Target, a TonB protein from the Gram-negative bacterium Chryseobacterium: MKKVLASAFIFAFIFSSAQVSEFQRADSRYERKKTALYNKYPKPNDLRTKKEWLLTEDKITAYKTALEKASLEDQKMIAADPPVKTKVSKEAEYDKGKAGFQKLLYEAVDLDFLNFSSDSYKATISFVVDSKGNALNPKVKGNNEDVNAFIEAAFYRIKDKGKWKPAEDKGKPVSSNVSVPLTLNFKK

Starting design, a 64-residue minibinder: DNRFEARIEQLAPDRFRVTARLRWRNRNGELRIFPIVKTVRTRAAAERFVARVRHQYELLVERQ

Structure prediction before any mutation:
């Protein structure tokens, strides 16, 4: 009985690691190519700037591809749970609070891809917390699709760093939508 | 398809807001739109920022 429970827990952990590994692969490829580029052109020039931008675009494309796959996987998990409730007696809660979730998410966003900075970025991340407490299928609303993708990727990076308590309806755990506002401050 | 737009708006004597919108078609044929909002203390700093962003945009769209 303990061996069966440990095996099921290991399988769930391996599945979660597969989603994160796609972003890690994109990061590793980008860093290797950026290192090679800077070794070839150690002093700044317009050609290096252009080539670095192209590497950044390749990373963004890899992120968006990985996010599409993760979203399809998450949608299957959502469909396997009872339907999302729009009216609940108790909202879903993060074990580190809303502020703790925002902090973890902010720290996990990779902002290095910007060649020029804005002062800040305001967005809203929306996702499902299912009846088992899994946080699934993040979507970010904001005016920059590239930044939105990096925020969605950060969501997957922090997925196992804390726990969601599912919403309740009349004392029973239910699936619900969660929305969290975000403000990112970029270094100048 | 390629277009660079920028505006400088004075919000206060020492506060200027740059709003820029970069539009280009990337190597994969996708239309990209990159909005920027930046606040600086002087009109001169705002103009330097716009010039810097415009130069980088021109590098980006060269030989798409």
């Amino acid at each position: 009985m303990k061996k069966v429970l440990a095996s099921a827990f290991i399988f769930a952990f391996i599945f979660s690691s597969a989603q994160v590994s796609e972003f890690q692969r994109a990061d590793s490829r980008y860093e290797r190519k950026k290192t090679a580029l800077y070794n070839k052109y150690p002093k700044p020039n317009d050609l290096r700037t252009k080539k670095e931008w192209l590497l950044t675009e390749d990373k963004i494309t890899a992120y968006k591809t990985a996010l599409e796959k993760a979203s399809l996987e998450d949608q299957k998990m959502i469909a396997a749970d009872p339907p999302v409730k729009t009216k609940v007696s108790k909202e879903a809660e993060y074990d580190k609070g809303k502020a703790g979730f925002q902090k973890l998410l902010y720290e996990a966003v990779d902002l290095d891809f910007l060649n020029f900075s804005s002062d800040s970025y305001k967005a809203t991340i929306s996702f499902v917390v299912d009846s088992k407490g899994n946080a699934l299928n993040p979507k970010v609303k904001g005016n920059n699709e590239d930044v939105n993708a990096f925020i969605e990727a950060a969501f997957y990076r922090i997925k196992d760093k804390g726990k969601w308590k599912p919403a309740e309806d009349k004392g029973k755990p239910v699936s619900s939508n969660v929305s969290v506002p975000l403000t990112l401050n970029f270094k100048k | 398809d390629n277009r660079f737009e920028a505006r400088i708006e004075q919000l206060a004597p020492d506060r200027f807001r740059v709003t820029a919108r970069l539009r280009w078609r990337n190597r994969n044929g996708e239309l990209r739109i990159f909005p920027i909002v930046k606040t600086v203390r002087t009109r001169a700093a705002a103009e330097r920022f716009v010039a810097r962003v415009r130069h980088q945009y021109e590098l980006l769209v060269e030989r798409q």

The target site combines a helical face, including D46, T49, K50, W53, L54, E57 and K64, with the stretch from L114 to D119 and a patch formed by N143, N144 and D146. The binder meets it mainly with its third strand and its helix.

All structures and outcomes here come from computation, not from laboratory measurement. Each round makes replacements in the best binder so far, called the reference.

## Round 1: Strand and helix

What does R32→E + F49→L + V53→W do to the starting design?

Result: Predicted binding is weaker. In the reference, binder R32 forms a salt bridge with target D146, while binder F49 grazes target S117 and binder V53 rests on target F116. The variant cannot be placed reliably, so repulsion between the new glutamate and D146 is only a possible cause.

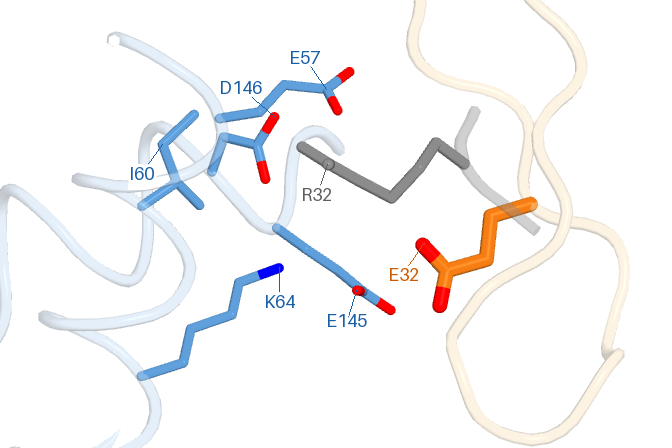
R32→E, overlaid on the earlier pose near target K64 and D146, with the old side chain gray, the new one orange and target residues blue. Only one of the repeated predictions is pictured each time, with dashes for its possible hydrogen bonds; the description keeps to bonds found in a majority of the models.

## Round 2: Positions 36 and 55

How does I36→F + H55→R fare?

Result: It weakens predicted binding. Binder I36 originally packs against target F116, and binder H55 hydrogen-bonds to target D46. With no dependable pose for the variant, contacts cannot explain the loss.

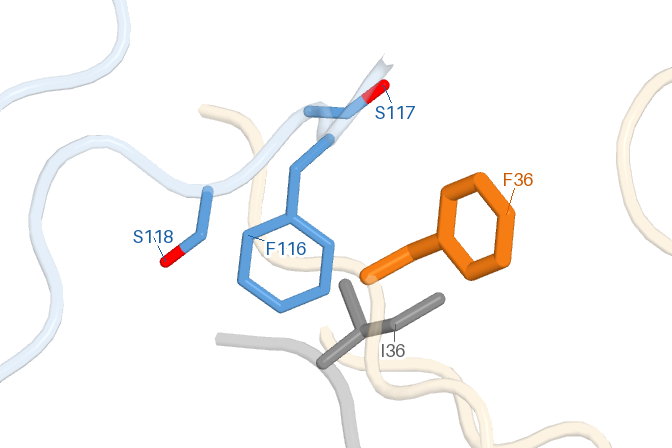
I36→F beside target F116, S117 and S118.

## Round 3: The helix end

What follows from R63→A?

Result: Predicted binding is far stronger, and this becomes the reference. Arginine only brushes target K50, whereas alanine packs against K50 and L54. Binder E62 gains a salt bridge with K50, and binder Q56 a hydrogen bond to target W53. Removing a long, positive side chain beside a lysine probably lets the helix settle closer.

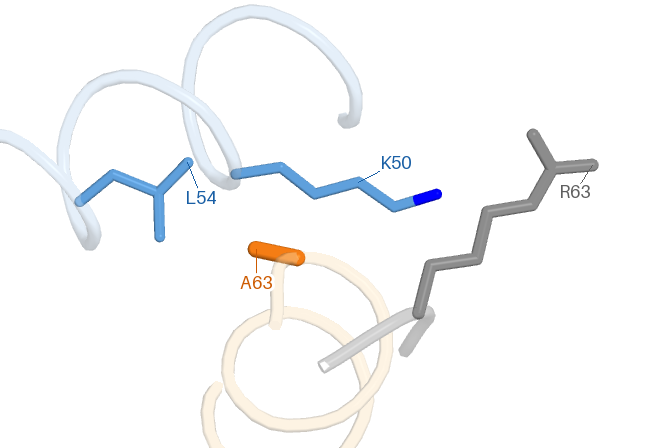
R63→A near target K50 and L54, with the old binder overlaid on the new pose.

## Round 4: An amide at 63

What happens with A63→Q?

Result: Predicted binding is far weaker. No reliable pose emerges to compare with alanine's fit against target K50 and L54. Since glutamine is uncharged, the loss suggests that size matters here, beyond any effect of charge.

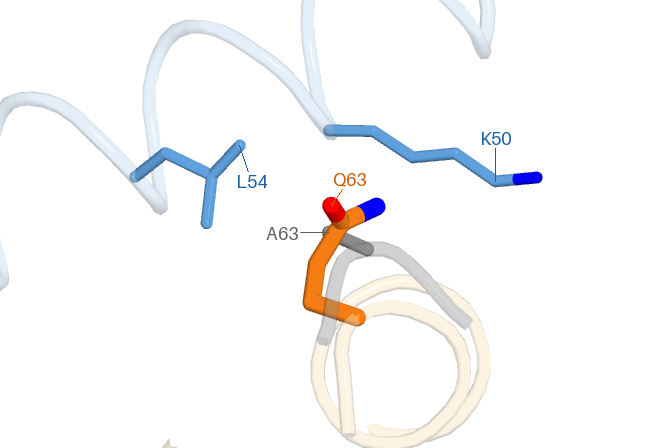
A63→Q beside target K50 and L54.

## Round 5: Along the third strand

How does F34→T + P35→T + T39→H compare?

Result: The variant is predicted to bind far more weakly. Binder position 34 loses its packing on target F116 and N144, and position 35 trades packing on target N143 and N144 for a backbone hydrogen bond to N144. Target D119 loses its hydrogen bonds to position 39 and its salt bridge with binder K38. Any of these losses could contribute.

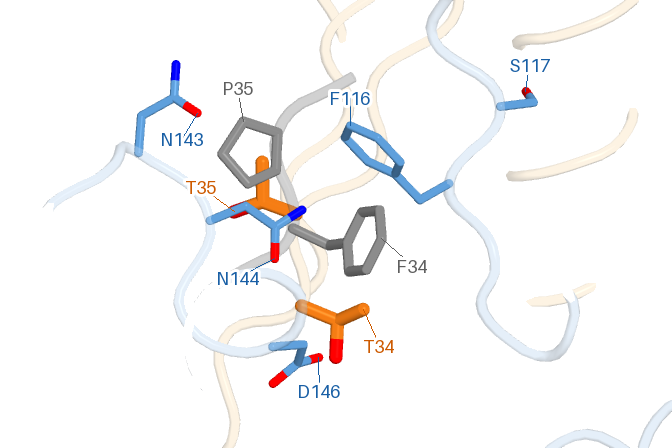
P35→T and F34→T near target F116, N143, N144 and D146.

## Round 6: Positions 34, 36 and 56

What is the effect of F34→T + I36→N + Q56→H?

Result: Predicted binding weakens sharply. Binder N36 and H56 both reach target F116, but T34 loses that contact, and hydrogen bonds to target W53 and E57 disappear. F34→T is shared with the previous round, which suggests that the aromatic ring matters, although neither round isolates it.

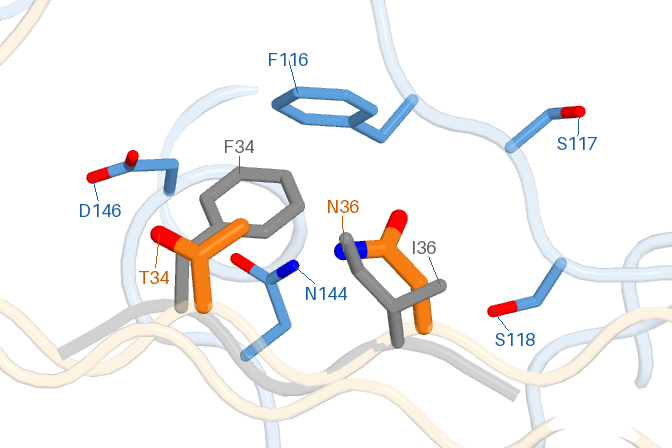
F34→T and I36→N near target F116, S117 and N144.

## Round 7: Positions 3, 34 and 60

Where does R3→S + F34→W + L60→I leave the design?

Result: Predicted binding is stronger, and all three replacements carry forward. Binder W34 keeps the contacts with target F116 and N144, extends to W53, L114 and D146, and hydrogen-bonds to D146. Binder I60 adds target F116 to leucine's contact with W53, while position 3 has no lasting contact in either form. Tryptophan's larger ring and NH donor plausibly suit this partly polar pocket, but its share of the gain is unknown.

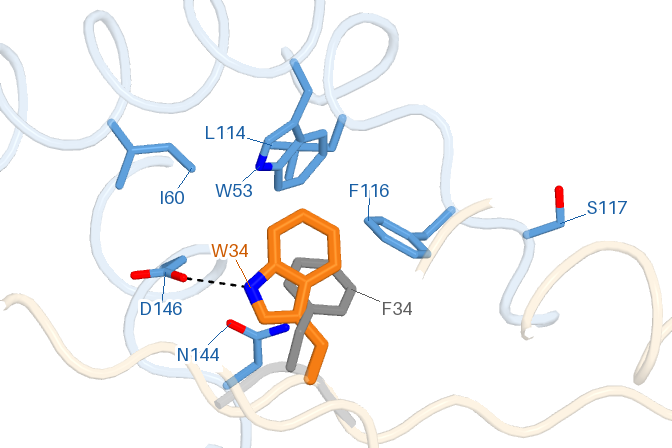
F34→W among target W53, L114, F116, N144 and D146.

## Round 8: Two serines

Does N28→S + L59→S make a difference?

Result: Predicted binding is about the same, so the reference stays. Binder position 28 loses a faint touch on target T61, and position 59 gives up packing on target D46, T49 and K50. New contacts, including a hydrogen bond from binder Q64 to target E57, may compensate.

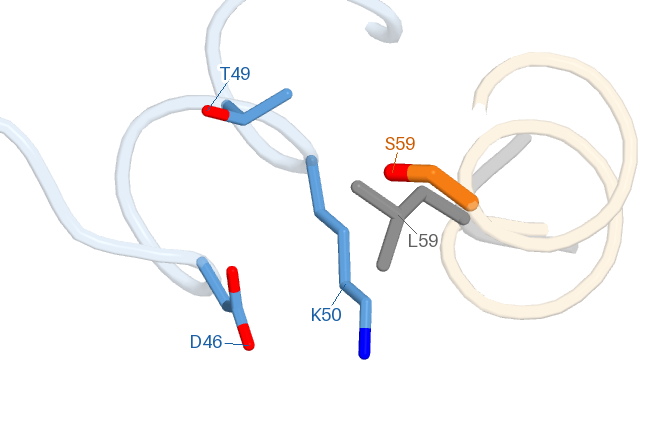
L59→S beside target D46, T49 and K50.

## Round 9: A binder loop

What does R27→I change?

Result: Predicted binding holds roughly level, and the replacement is not kept. Arginine packs on target L54 and pairs with target D58, while isoleucine makes no persistent contact. This loop salt bridge appears to contribute little.

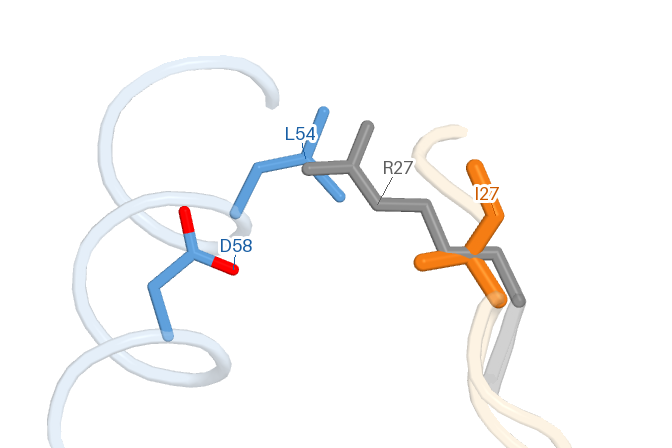
R27→I near target L54 and D58.

## Round 10: Rings on the helix

How does the design respond to Q56→Y + I60→F + E62→H?

Result: Its predicted binding is weaker. Binder Y56 keeps target F116 and adds T49, and binder F60 retains target W53 and F116. Binder H62, however, loses glutamate's salt bridge with target K50. That loss or the added bulk could outweigh the extra packing.

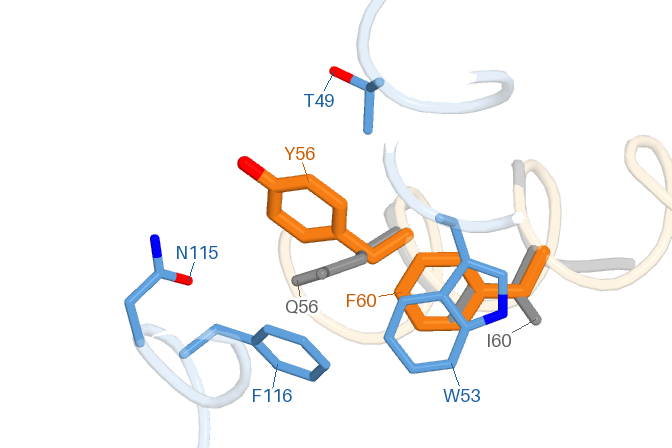
I60→F and Q56→Y near target T49, W53 and F116.

## Round 11: A ring at 63

What comes of A63→F?

Result: Binding is predicted to be weaker. Phenylalanine still packs on target K50 but loses alanine's contact with target L54. With arginine and glutamine also ranking below alanine, the likely explanation is limited room.

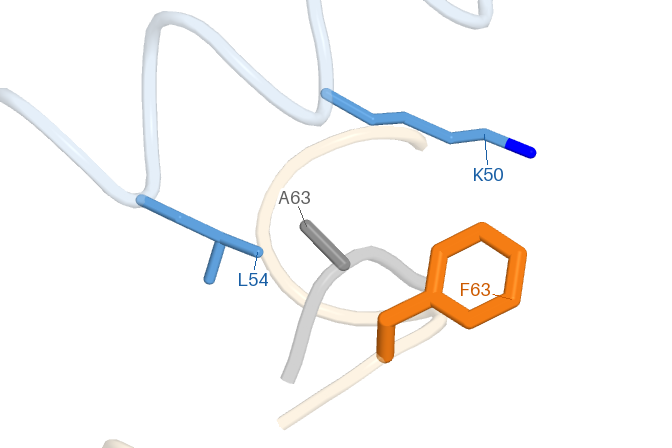
A63→F beside target K50 and L54.

## Round 12: Positions 33, 56 and 59

How does I33→T + Q56→L + L59→D turn out?

Result: Predicted binding is much weaker. In the reference, binder I33 skims target N143 and N144, binder Q56 rests on target F116, and binder L59 lies against target D46, T49 and K50. Aspartate at 59 might repel D46 where neutral serine is tolerated, but the variant's pose is too uncertain to tell.

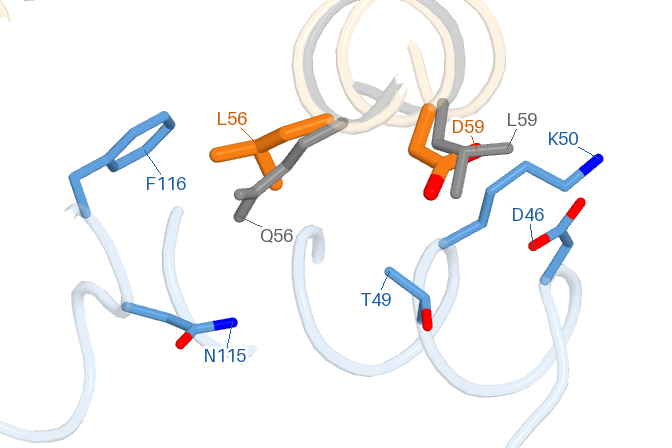
Q56→L and L59→D, overlaid on the earlier pose near target D46, T49, K50 and F116.

## Round 13: Two strands

What happens with N26→A + V37→E?

Result: Predicted binding strengthens, and the pair enters the reference. Binder A26 gives up a hydrogen bond to target E57, while binder E37 keeps valine's backbone hydrogen bonds to target S118 and D119. Elsewhere, binder E30 exchanges its closeness to the like-charged E57 for a salt bridge with target K64, and binder N28 hydrogen-bonds to target T61. The benefit may therefore be indirect, even though binder R32 loses a salt bridge with E57.

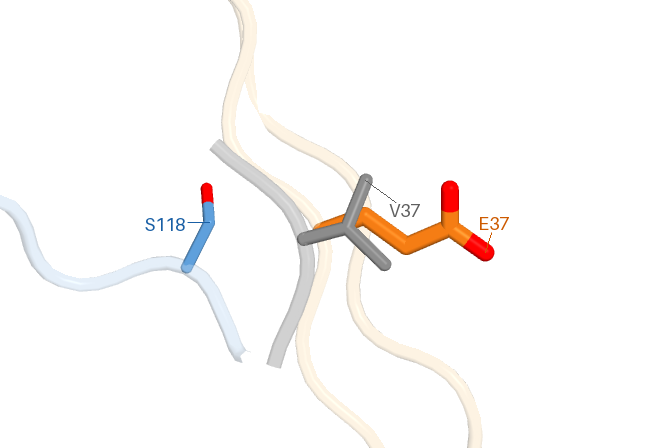
V37→E beside target S118.

## Round 14: Positions 33, 37 and 59

What does I33→N + E37→Y + L59→E do?

Result: It makes predicted binding far weaker. No trustworthy pose shows whether binder position 37 keeps its backbone bonds to target S118 and D119. As in round 12, an acid replaces the leucine beside target D46, but both variants also make binder position 33 polar, so the cause remains open.

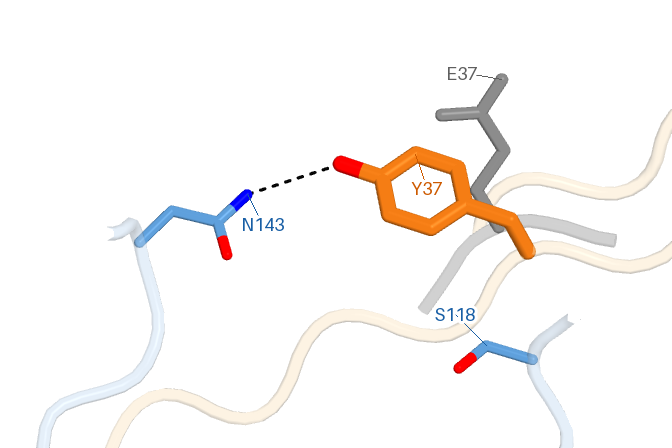
E37→Y near target S118 and N143.

## Round 15: Positions 39 and 55

How does T39→R + H55→Y compare?

Result: Predicted binding is essentially unchanged, and neither replacement is kept. Binder R39 preserves the backbone hydrogen bond to target D119, which needs no particular side chain. Binder Y55 turns a marginal contact with target D46 into packing and a hydrogen bond, without evident net benefit.

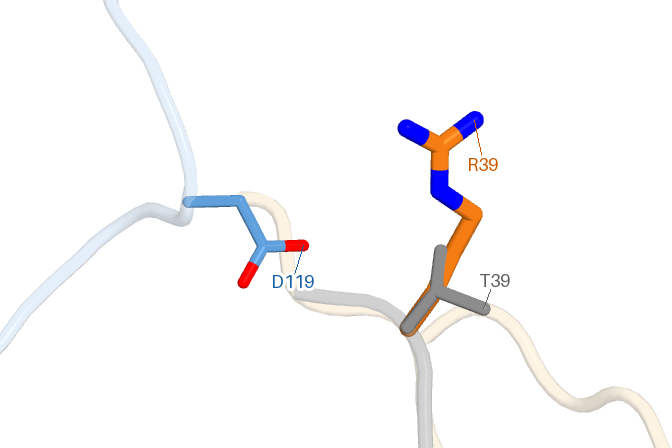
T39→R beside target D119.

## Round 16: Positions 34 and 63

What follows from W34→K + A63→Q?

Result: Predicted binding is far weaker. Of tryptophan's target partners, binder K34 retains only F116, and binder Q63 loses hold of target K50 and L54. The binder shifts, shedding hydrogen bonds to target E57 and T61. A63→Q alone is very costly in round 4, so lysine's share cannot be separated.

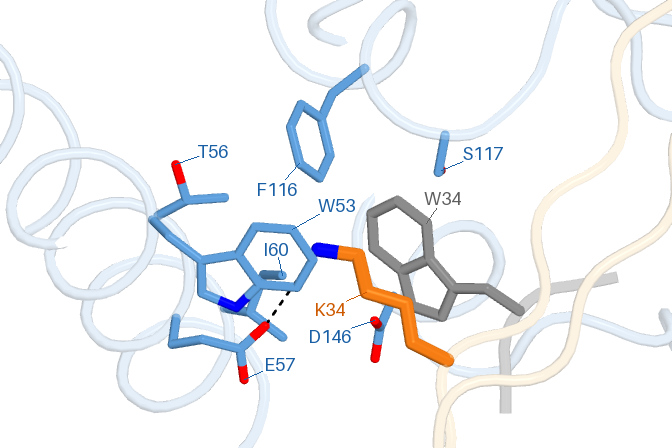
W34→K among target W53, E57, F116 and D146.

## Round 17: Lysine at 32

What is the effect of R32→K?

Result: Predicted binding stays about level, and arginine remains. Both side chains pack on target D146 and form a salt bridge with it, despite the nearby positive charge of target K64. Either basic residue seems to serve.

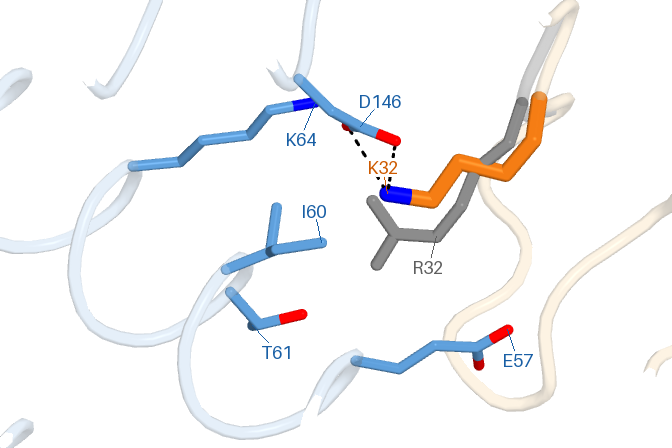
R32→K near target E57, K64 and D146.

## What the target wants

The best design overall comes from round 13: DNSFEARIEQLAPDRFRVTARLRWRARNGELRIWPIEKTVRTRAAAERFVARVRHQYELIVEAQ

It carries R3→S + N26→A + F34→W + V37→E + L60→I + R63→A. Its interface is modelled with confidence, and its predicted binding is far stronger than the start's.

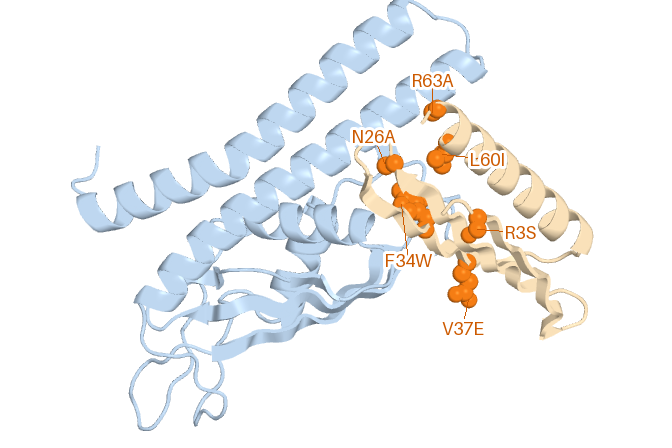
The final complex, with the target pale blue, the binder pale orange and side chains that differ from the start as orange spheres.

Most clearly, the predictions favor a small side chain at binder position 63, where alanine fits against target K50 and L54. They also favor a large aromatic at 34, with tryptophan reaching target W53, L114, F116 and D146, although that evidence comes from combined replacements.

Around these, the favored binder has aliphatic residues at 59 and 60 against the target helix, glutamates at 30 and 62 facing target K64 and K50, and a basic residue at 32 facing target D146. Positions 37 and 39 hold target S118 and D119 through the backbone and accept some side-chain variety.

The predictions argue against long or bulky residues at 63. Less certainly, they disfavor losing the ring at 34, placing acids at 32 or 59, and making position 33 polar.